# Designing a nanobody against a Reinekea UspA domain protein

The starting nanobody sits across a helix and a neighbouring strand of its target, a UspA domain-containing protein from Reinekea. All structures and binding effects described here come from computation, and none was measured.

Target sequence: MYQHILAPIDVSVPTIGEQILEKALFHLRYGNADITLLAVAPVKADENAIDEIRSQLMAFAEHHIAANEGRIHLKVSQGLPSDQVLKTATDIQAGAIFIGSHRGGGSQLGRPTLGSTAAKICSQAECDVVVVKAS

Starting nanobody: QVQLQESGGGLVQAGGSLRLSCAASGTTVSRNIVGWYRQAPGKEREFVAAIFLHGVTNYADSVKGRFTISRDNAKNTVYLQMNSLKPEDTAVYYCAVNAGDWWRLYEPDYWGQGTQVTVSS

This is the structural model for those sequences.
Amino acid sequence: MYQHILAPIDVSVPTIGEQILEKALFHLRYGNADITLLAVAPVKADENAIDEIRSQLMAFAEHHIAANEGRIHLKVSQGLPSDQVLKTATDIQAGAIFIGSHRGGGSQLGRPTLGSTAAKICSQAECDVVVVKAS
Amino acid sequence: QVQLQESGGGLVQAGGSLRLSCAASGTTVSRNIVGWYRQAPGKEREFVAAIFLHGVTNYADSVKGRFTISRDNAKNTVYLQMNSLKPEDTAVYYCAVNAGDWWRLYEPDYWGQGTQVTVSS
């Protein structure tokens, strides 16, 4: 069972974030895992934009934190998303990274494909990667 | 610079009530998760209550039903109403918030100076 799960969250698309978190919460409830929710600010974000992203992440997580006392942690970092996800996974010794397949609709043959961020994480992670399919 | 100033502590008899205040500057209480923590003599600091951005609240089991956390956004102030106080509630009470990269329920970044609450039997 995973002891620590990293779940990157795009605060601009909270419906996808909820689907990712719901899959990770199973391991918190039944598997004793801690969860870190990560938001990655763009490279060019100023301090006000980073503060807004932090507040959006807190707002996204608040009901989940309240329900799961002490086992959900939040992190905000700045940079290229795949790089920051991989770095954070190493820093917290994550057993798994739970990610979405892509940010928005791109498809080949009528099916979504992995976005470039997700593909890089799957290729380079040294822990398990769980790709949560959006519905 | 984030600054938190607690007030409202004091001496009260068991069964009594106190209301603590935490005035914040350098951060906006409605845009952060703000918590109350306490440390009794000889014990580790423990979580008491938190209020979240949209007014969701969370309480330690030992205070549920007796303590109420609330917020006045216009005054940038968080309150802890403490009713039915017990001698076991005697502690220094701290207001705290995270303003850095991490948020962890039990490890906030910025702390007030604390206010003493003493409950006599």
């Amino acid at each position: 069972m995973y002891q620590h799960i990293l779940a990157p969250i795009d605060v601009s698309v909270p419906t996808i974030g909820e689907q990712i978190l719901e899959k990770a919460l199973f391991h918190l409830r039944y598997g004793n895992a801690d969860i870190t929710l990560l938001a990655v600010a763009p490279v060019k974000a100023d301090e006000n934009a980073i503060d807004e992203i932090r507040s959006q992440l807190m707002a996204f997580a608040e009901h989940h934190i309240a329900a799961n006392e002490g086992r959900i942690h939040l992190k905000v970092s700045q940079g290229l998303p795949s790089d920051q996800v991989l770095k954070t996974a190493t820093d917290i010794q994550a057993g798994a990274i739970f990610i979405g397949s892509h940010r928005g609709g791109g498809s080949q043959l009528g099916r979504p494909t992995l976005g470039s961020t997700a593909a890089k994480i799957c290729s380079q992670a040294e822990c398990d990667v769980v790709v949560v399919k959006a519905s | 610079q984030v600054q938190l100033q607690e007030s409202g502590g004091g001496l009260v008899q068991a069964g009594g009530s106190l209301r603590l205040s935490c005035a914040a500057s350098g951060t906006t209480v409605s845009r952060n998760i703000v918590g109350w923590y306490r440390q009794a003599p000889g014990k580790e600091r423990e979580f008491v209550a938190a209020i979240f951005l949209h007014g969701v609240t969370n309480y330690a089991d030992s205070v549920k039903g007796r303590f109420t956390i609330s917020r006045d956004n216009a005054k940038n102030t968080v309150y802890l109403q403490m009713n039915s106080l017990k001698p076991e509630d005697t502690a220094v009470y701290y207001c705290a918030v995270n303003a850095g990269d991490w948020w962890r329920l039990y490890e906030p970044d910025y702390w007030g100076q604390g206010t003493q609450v003493t409950v006599s039997s």

Numbering runs sequentially along each chain, not by an antibody scheme. CDR1 and CDR2 lie along the target helix from Asp51 to Ala66. In CDR3, Asp101 and Trp103 form backbone hydrogen bonds with the target strand at Val76 and Leu74. Each design is compared with its parent, the best design up to that point.

## 1. W102Y

What happens when tyrosine replaces CDR3's Trp102, which rests against the target's Thr36, Lys75 and Ile92?

Predicted affinity increases, and this design becomes the parent. Tyr102 keeps only the Lys75 contact, while nearby Trp103 and Leu105 gain contacts with target Arg54 and Ile65, respectively. The smaller ring may let the loop settle better, even though binder Asp101 loses its salt bridge to Lys75.

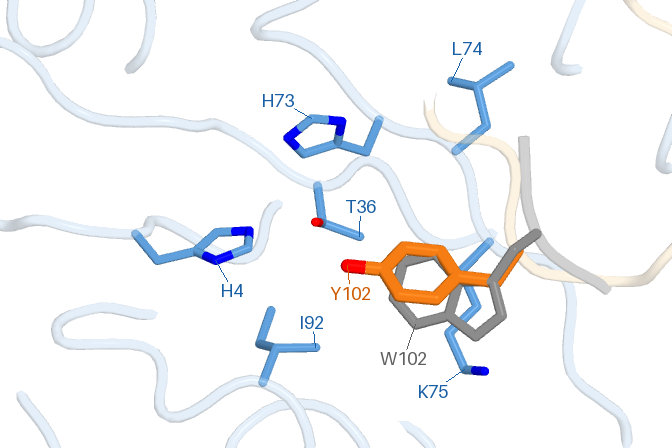
W102Y, with the old side chain gray, the new one orange and target residues, including Thr36, Lys75 and Ile92, blue. Each close-up shows one of several predicted models, with close polar atoms joined by dashes; some don't hold up in repeat predictions, and the text doesn't count them.

## 2. T57A

Thr57 in CDR2 only grazes the target's Ala66. What does alanine do here?

The replacement is predicted to weaken binding greatly. Ala57 has no lasting target contact, and its neighbour Val56 loses contact with target Glu62. An indirect effect on the shape of CDR2 is plausible.

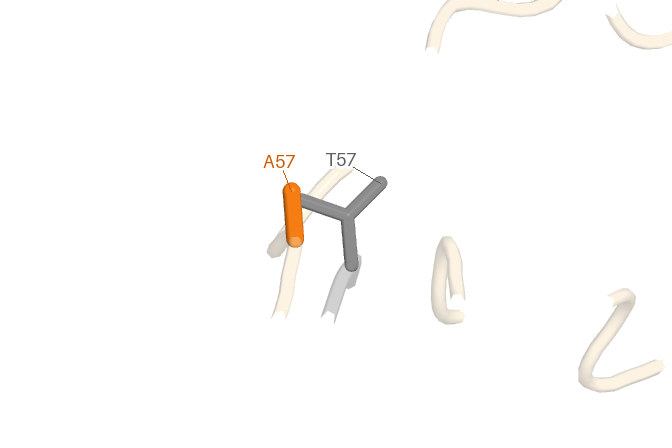
T57A, with no target residue near enough to show.

## 3. V56S

How does serine fare in place of CDR2's Val56, which lies against the target's Glu62 and His63?

Predicted affinity falls sharply. Ser56 forms a hydrogen bond to Glu62 but gives up valine's packing against both residues. The new bond, which must compete with water, probably cannot repay that loss.

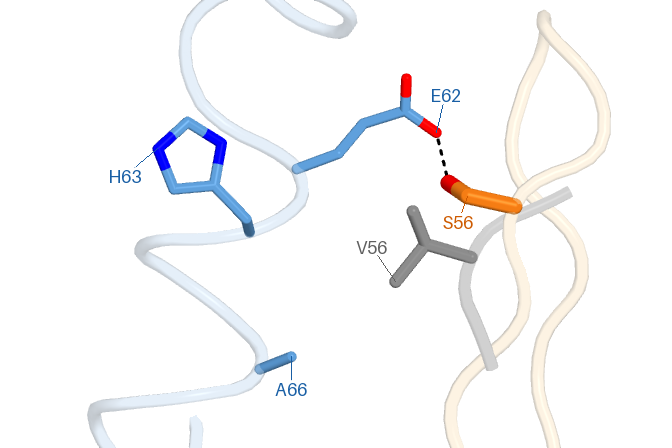
V56S beside target Glu62, His63 and Ala66.

## 4. L53P

Leu53 in CDR2 touches the target's Met58. What follows from putting proline there?

Predicted affinity rises, and the design becomes the parent, now carrying L53P/W102Y. Pro53 keeps the Met58 contact. Binder His54 trades a side-chain hydrogen bond with target Glu62 for one with the Ser55 backbone, and binder Asp101 gains packing against target Val76. Proline restricts the backbone and may hold the loop in a shape that suits the helix.

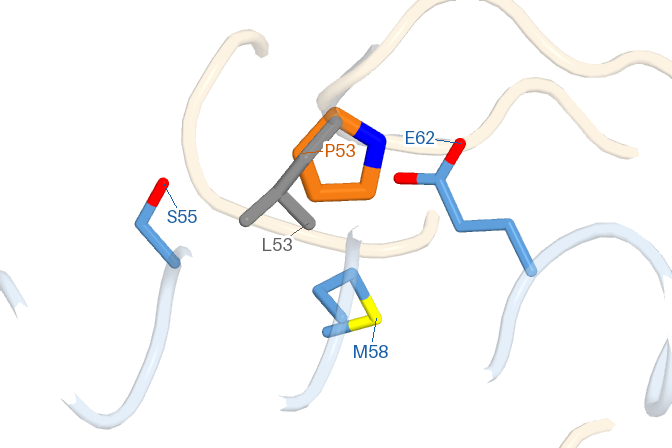
L53P with target Ser55, Met58 and Glu62.

## 5. Y102W

What if Tyr102 in CDR3, which contacts the target's Lys75, returns to tryptophan?

The predicted effect is negative, so tyrosine stays. Trp102 again reaches target Thr36 and Ile92, but binder Asp101 and Tyr106 lose their packing against target Val76 and Gly70. The larger ring seems to gain its contacts at the expense of the rest of the loop.

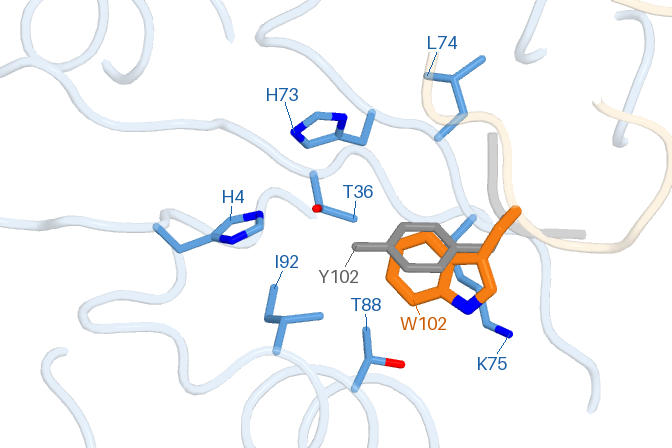
Y102W among target residues including Thr36, Lys75 and Ile92.

## 6. R104T

Arg104 in CDR3 leans on His73 of the target strand. How does threonine compare?

Predicted affinity decreases steeply. Thr104 still touches His73 and adds a hydrogen bond to it, while binder Asp101 loses its packing against target Val76. A short, branched side chain may be a poor substitute for arginine's reach and charge.

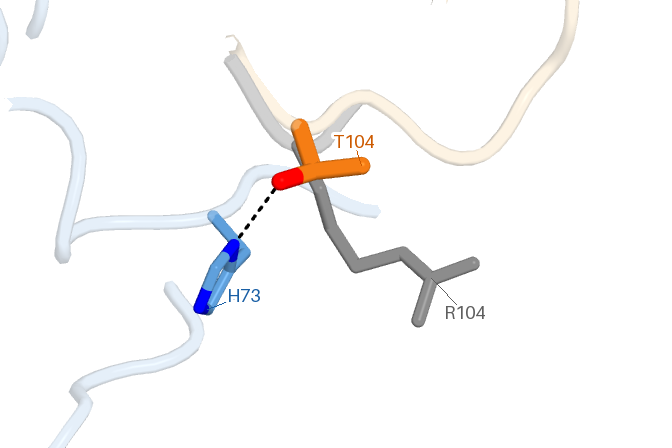
R104T next to target His73.

## 7. T57R

What does arginine do in place of CDR2's Thr57, with its faint contact to target Ala66?

Predicted affinity is essentially unchanged, and the parent keeps threonine. Arg57 finds no stable partner on the target. Alanine also lacks one yet fares much worse, so direct contacts do not explain this position.

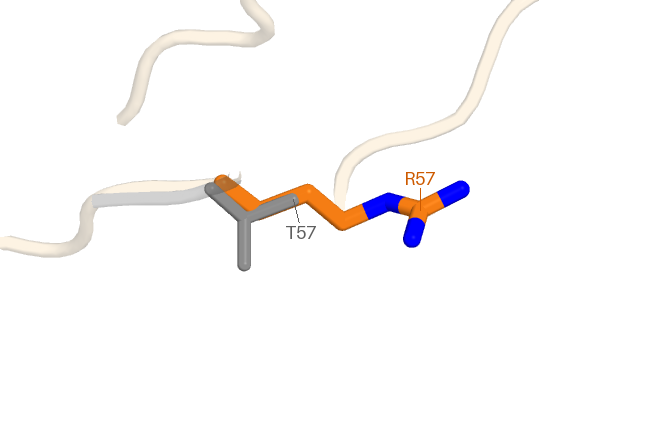
T57R, with no target residue within drawing range.

## 8. V56H

Suppose histidine replaces Val56, where CDR2 meets the target's Glu62 and His63. What is the result?

Binding is predicted to weaken markedly. His56 keeps both contacts and adds hydrogen bonds to Glu62. However, binder His54 loses its hydrogen bonds to target Ser55, and binder Asn58 no longer packs against target Ala66. The bulkier ring may displace its neighbours.

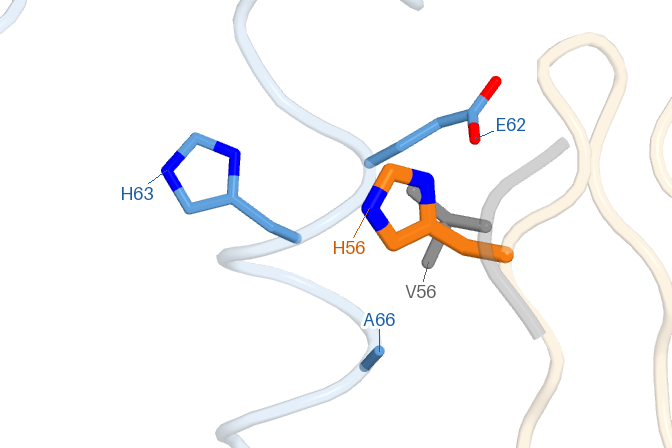
V56H alongside target Glu62, His63 and Ala66.

## 9. Y106I

Tyr106 in CDR3 covers Glu69 and Gly70 in a target loop. What changes with isoleucine?

The predicted effect is strongly negative. Ile106 touches Gly70 but no longer Glu69. Tyrosine's long, flat side chain probably covers this loop better than a branched aliphatic one can.

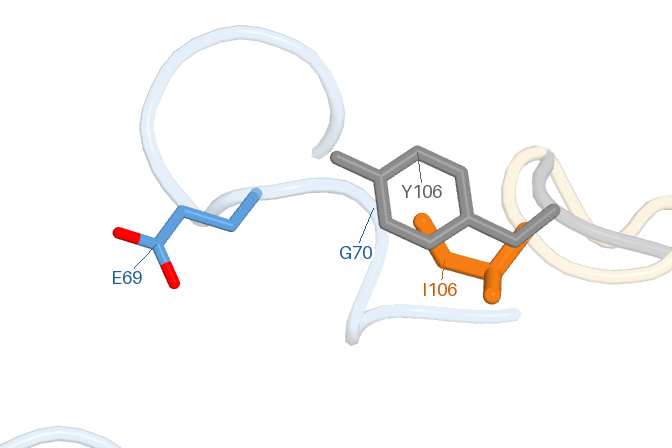
Y106I with target Glu69 and Gly70.

## 10. Y106D

How does aspartate fare in place of the same Tyr106, over target Glu69 and Gly70?

Predicted affinity falls. Asp106 loses both contacts and brings its negative charge near the target's Asp34. Lost packing and repulsion may both contribute, though the contacts do not explain why isoleucine costs more.

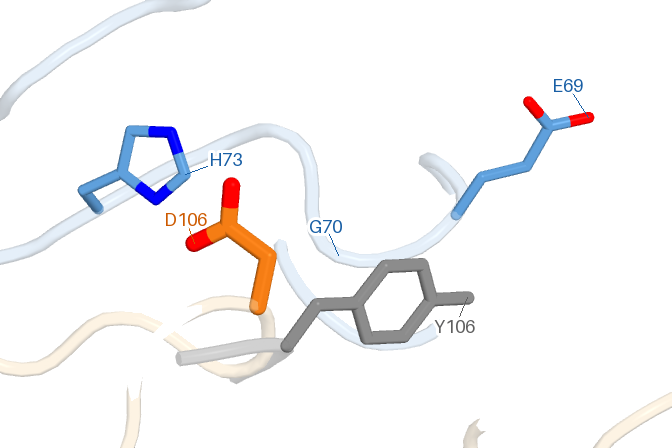
Y106D near target Glu69, Gly70 and His73.

## 11. R104L

What if leucine takes over from CDR3's Arg104 against the target's His73?

There is a large decrease in predicted affinity. Leu104 still rests on His73, so that contact alone is not enough. Arginine's length or positive charge may be what matters on this acidic target.

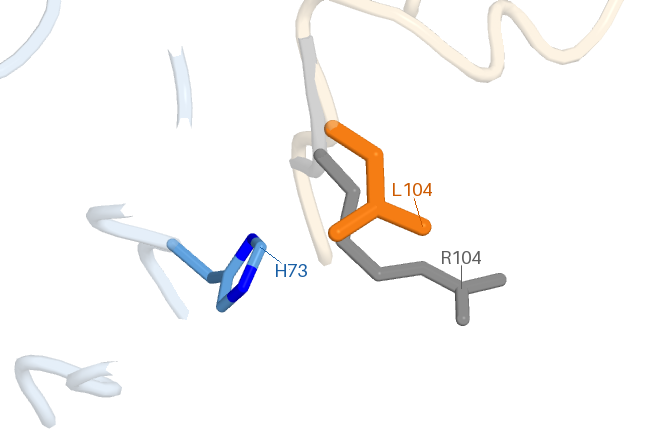
R104L beside target His73.

## 12. R104E

And what if glutamate replaces binder Arg104, reversing the charge next to target His73?

This is predicted to weaken binding severely. Glu104 both touches His73 and hydrogen bonds to it, while binder Leu105 loses contact with target Ile65. Polar, hydrophobic and acidic replacements all cost heavily, which suggests a need for arginine's charge or shape, although it makes no salt bridge to the target in the model.

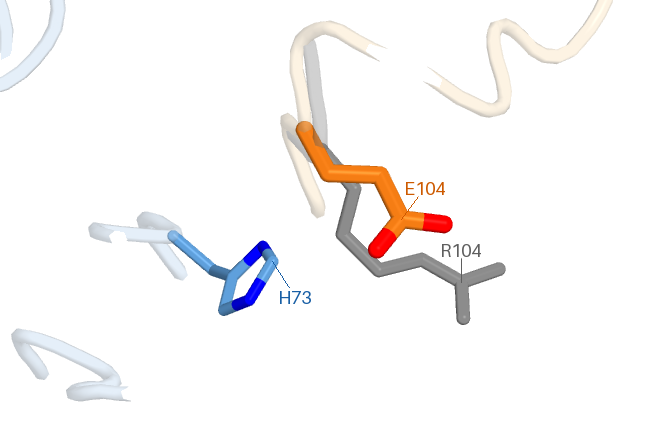
R104E with target His73.

## 13. H54F

His54 in CDR2 lies across the target's Ser55, Met58, Ala59 and Glu62, hydrogen bonding to Ser55. What does phenylalanine do?

The predicted effect is about neutral, and histidine stays. Phe54 keeps the packing and a backbone hydrogen bond to Glu62 but loses the bonds to Ser55. Ring packing may matter more than those bonds, or new contacts from binder Phe52 and Val56 may compensate.

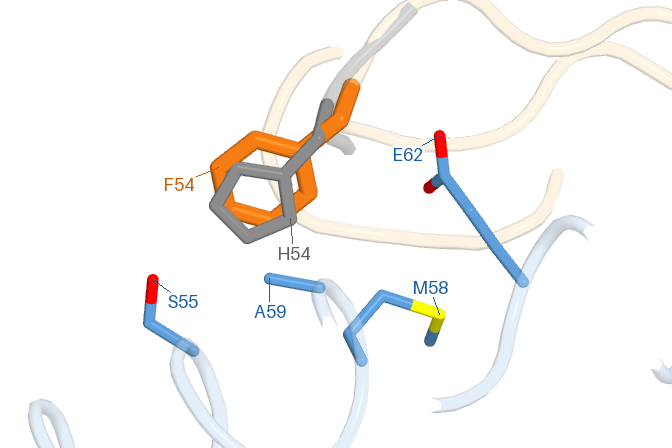
H54F against target Ser55, Met58, Ala59 and Glu62.

## 14. L105T

How does threonine compare with CDR3's Leu105, which nestles against the target's Ile65 and Gly70?

Predicted affinity decreases. Thr105 keeps both contacts and adds hydrogen bonds to target His73 and the Ile72 backbone, but binder Arg104 loses its packing against His73. That loss and the smaller hydrophobic surface probably outweigh the new bonds.

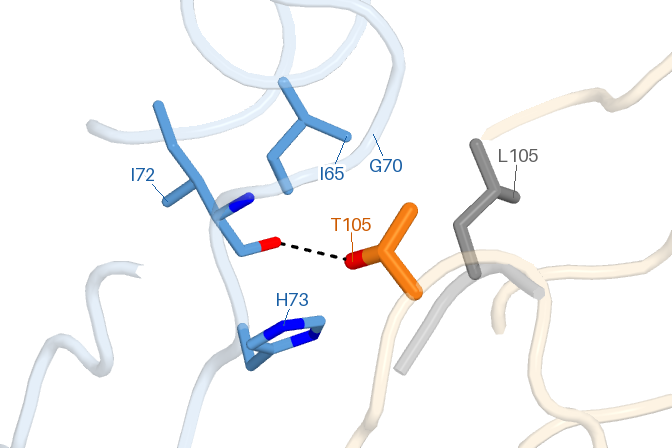
L105T among target Ile65, Gly70, Ile72 and His73.

## 15. D101L

Asp101 in CDR3 touches the target's Arg54 and Val76 and forms a salt bridge with Arg54. What happens with leucine?

The replacement is predicted to weaken binding. Leu101 preserves the packing and the backbone hydrogen bond with Val76 but cannot pair with Arg54's charge. The missing salt bridge is the likely cost, despite a new hydrogen bond from binder Asn32 to that arginine.

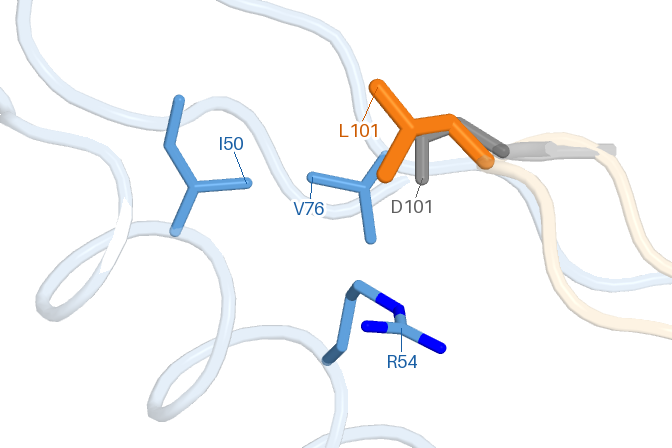
D101L near target Ile50, Arg54 and Val76.

## 16. V56W

What does tryptophan do in place of CDR2's Val56, against the target's Glu62 and His63?

Predicted affinity falls a long way. Trp56 touches the same residues, but binder His54 loses its hydrogen bonds to target Ser55, and binder Asp101 loses packing against target Val76. Together with serine and histidine, this suggests that the site suits a compact, nonpolar side chain.

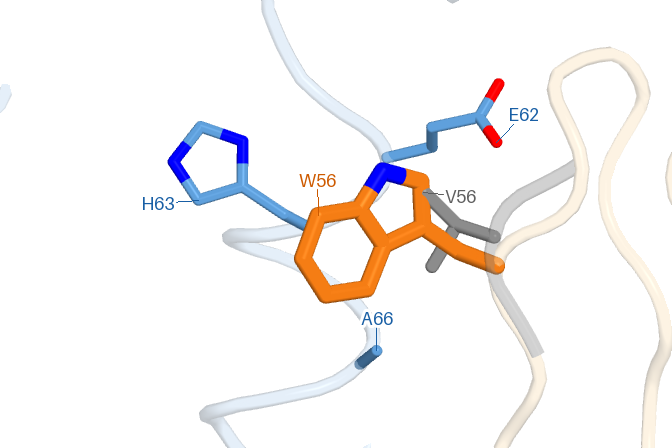
V56W beside target Glu62, His63 and Ala66.

## What does this target want from a binder?

The best design carries L53P/W102Y, and its predicted affinity is far above that of the starting nanobody. Its interface is modelled with confidence.

Final nanobody: QVQLQESGGGLVQAGGSLRLSCAASGTTVSRNIVGWYRQAPGKEREFVAAIFPHGVTNYADSVKGRFTISRDNAKNTVYLQMNSLKPEDTAVYYCAVNAGDYWRLYEPDYWGQGTQVTVSS

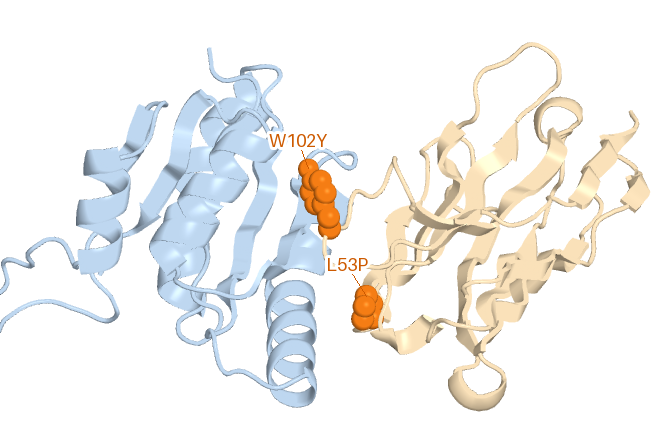
The final complex, with the target pale blue, the binder pale orange and the side chains of L53P/W102Y as orange spheres.

Along the helix, the predictions favor proline at binder position 53 against target Met58, a ring such as histidine or phenylalanine at 54, and a compact valine at 56 against target Glu62 and His63. Position 57 accepts threonine or arginine but not alanine.

Along the strand and adjoining loop, binder Asp101 and Trp103 supply the backbone pairing, though Trp103 itself is untested. The predictions favor an acid at 101 to meet target Arg54, tyrosine over tryptophan at 102, and arginine at 104 against target His73. They also favor leucine at 105 against target Ile65 and tyrosine at 106 over target Glu69 and Gly70.

They argue against polar or bulky residues at binder position 56, acids at 104 or 106, and giving up a well-fitting side chain for an extra hydrogen bond. Replacements at 56, 104 and 105 add such bonds and still lower predicted affinity.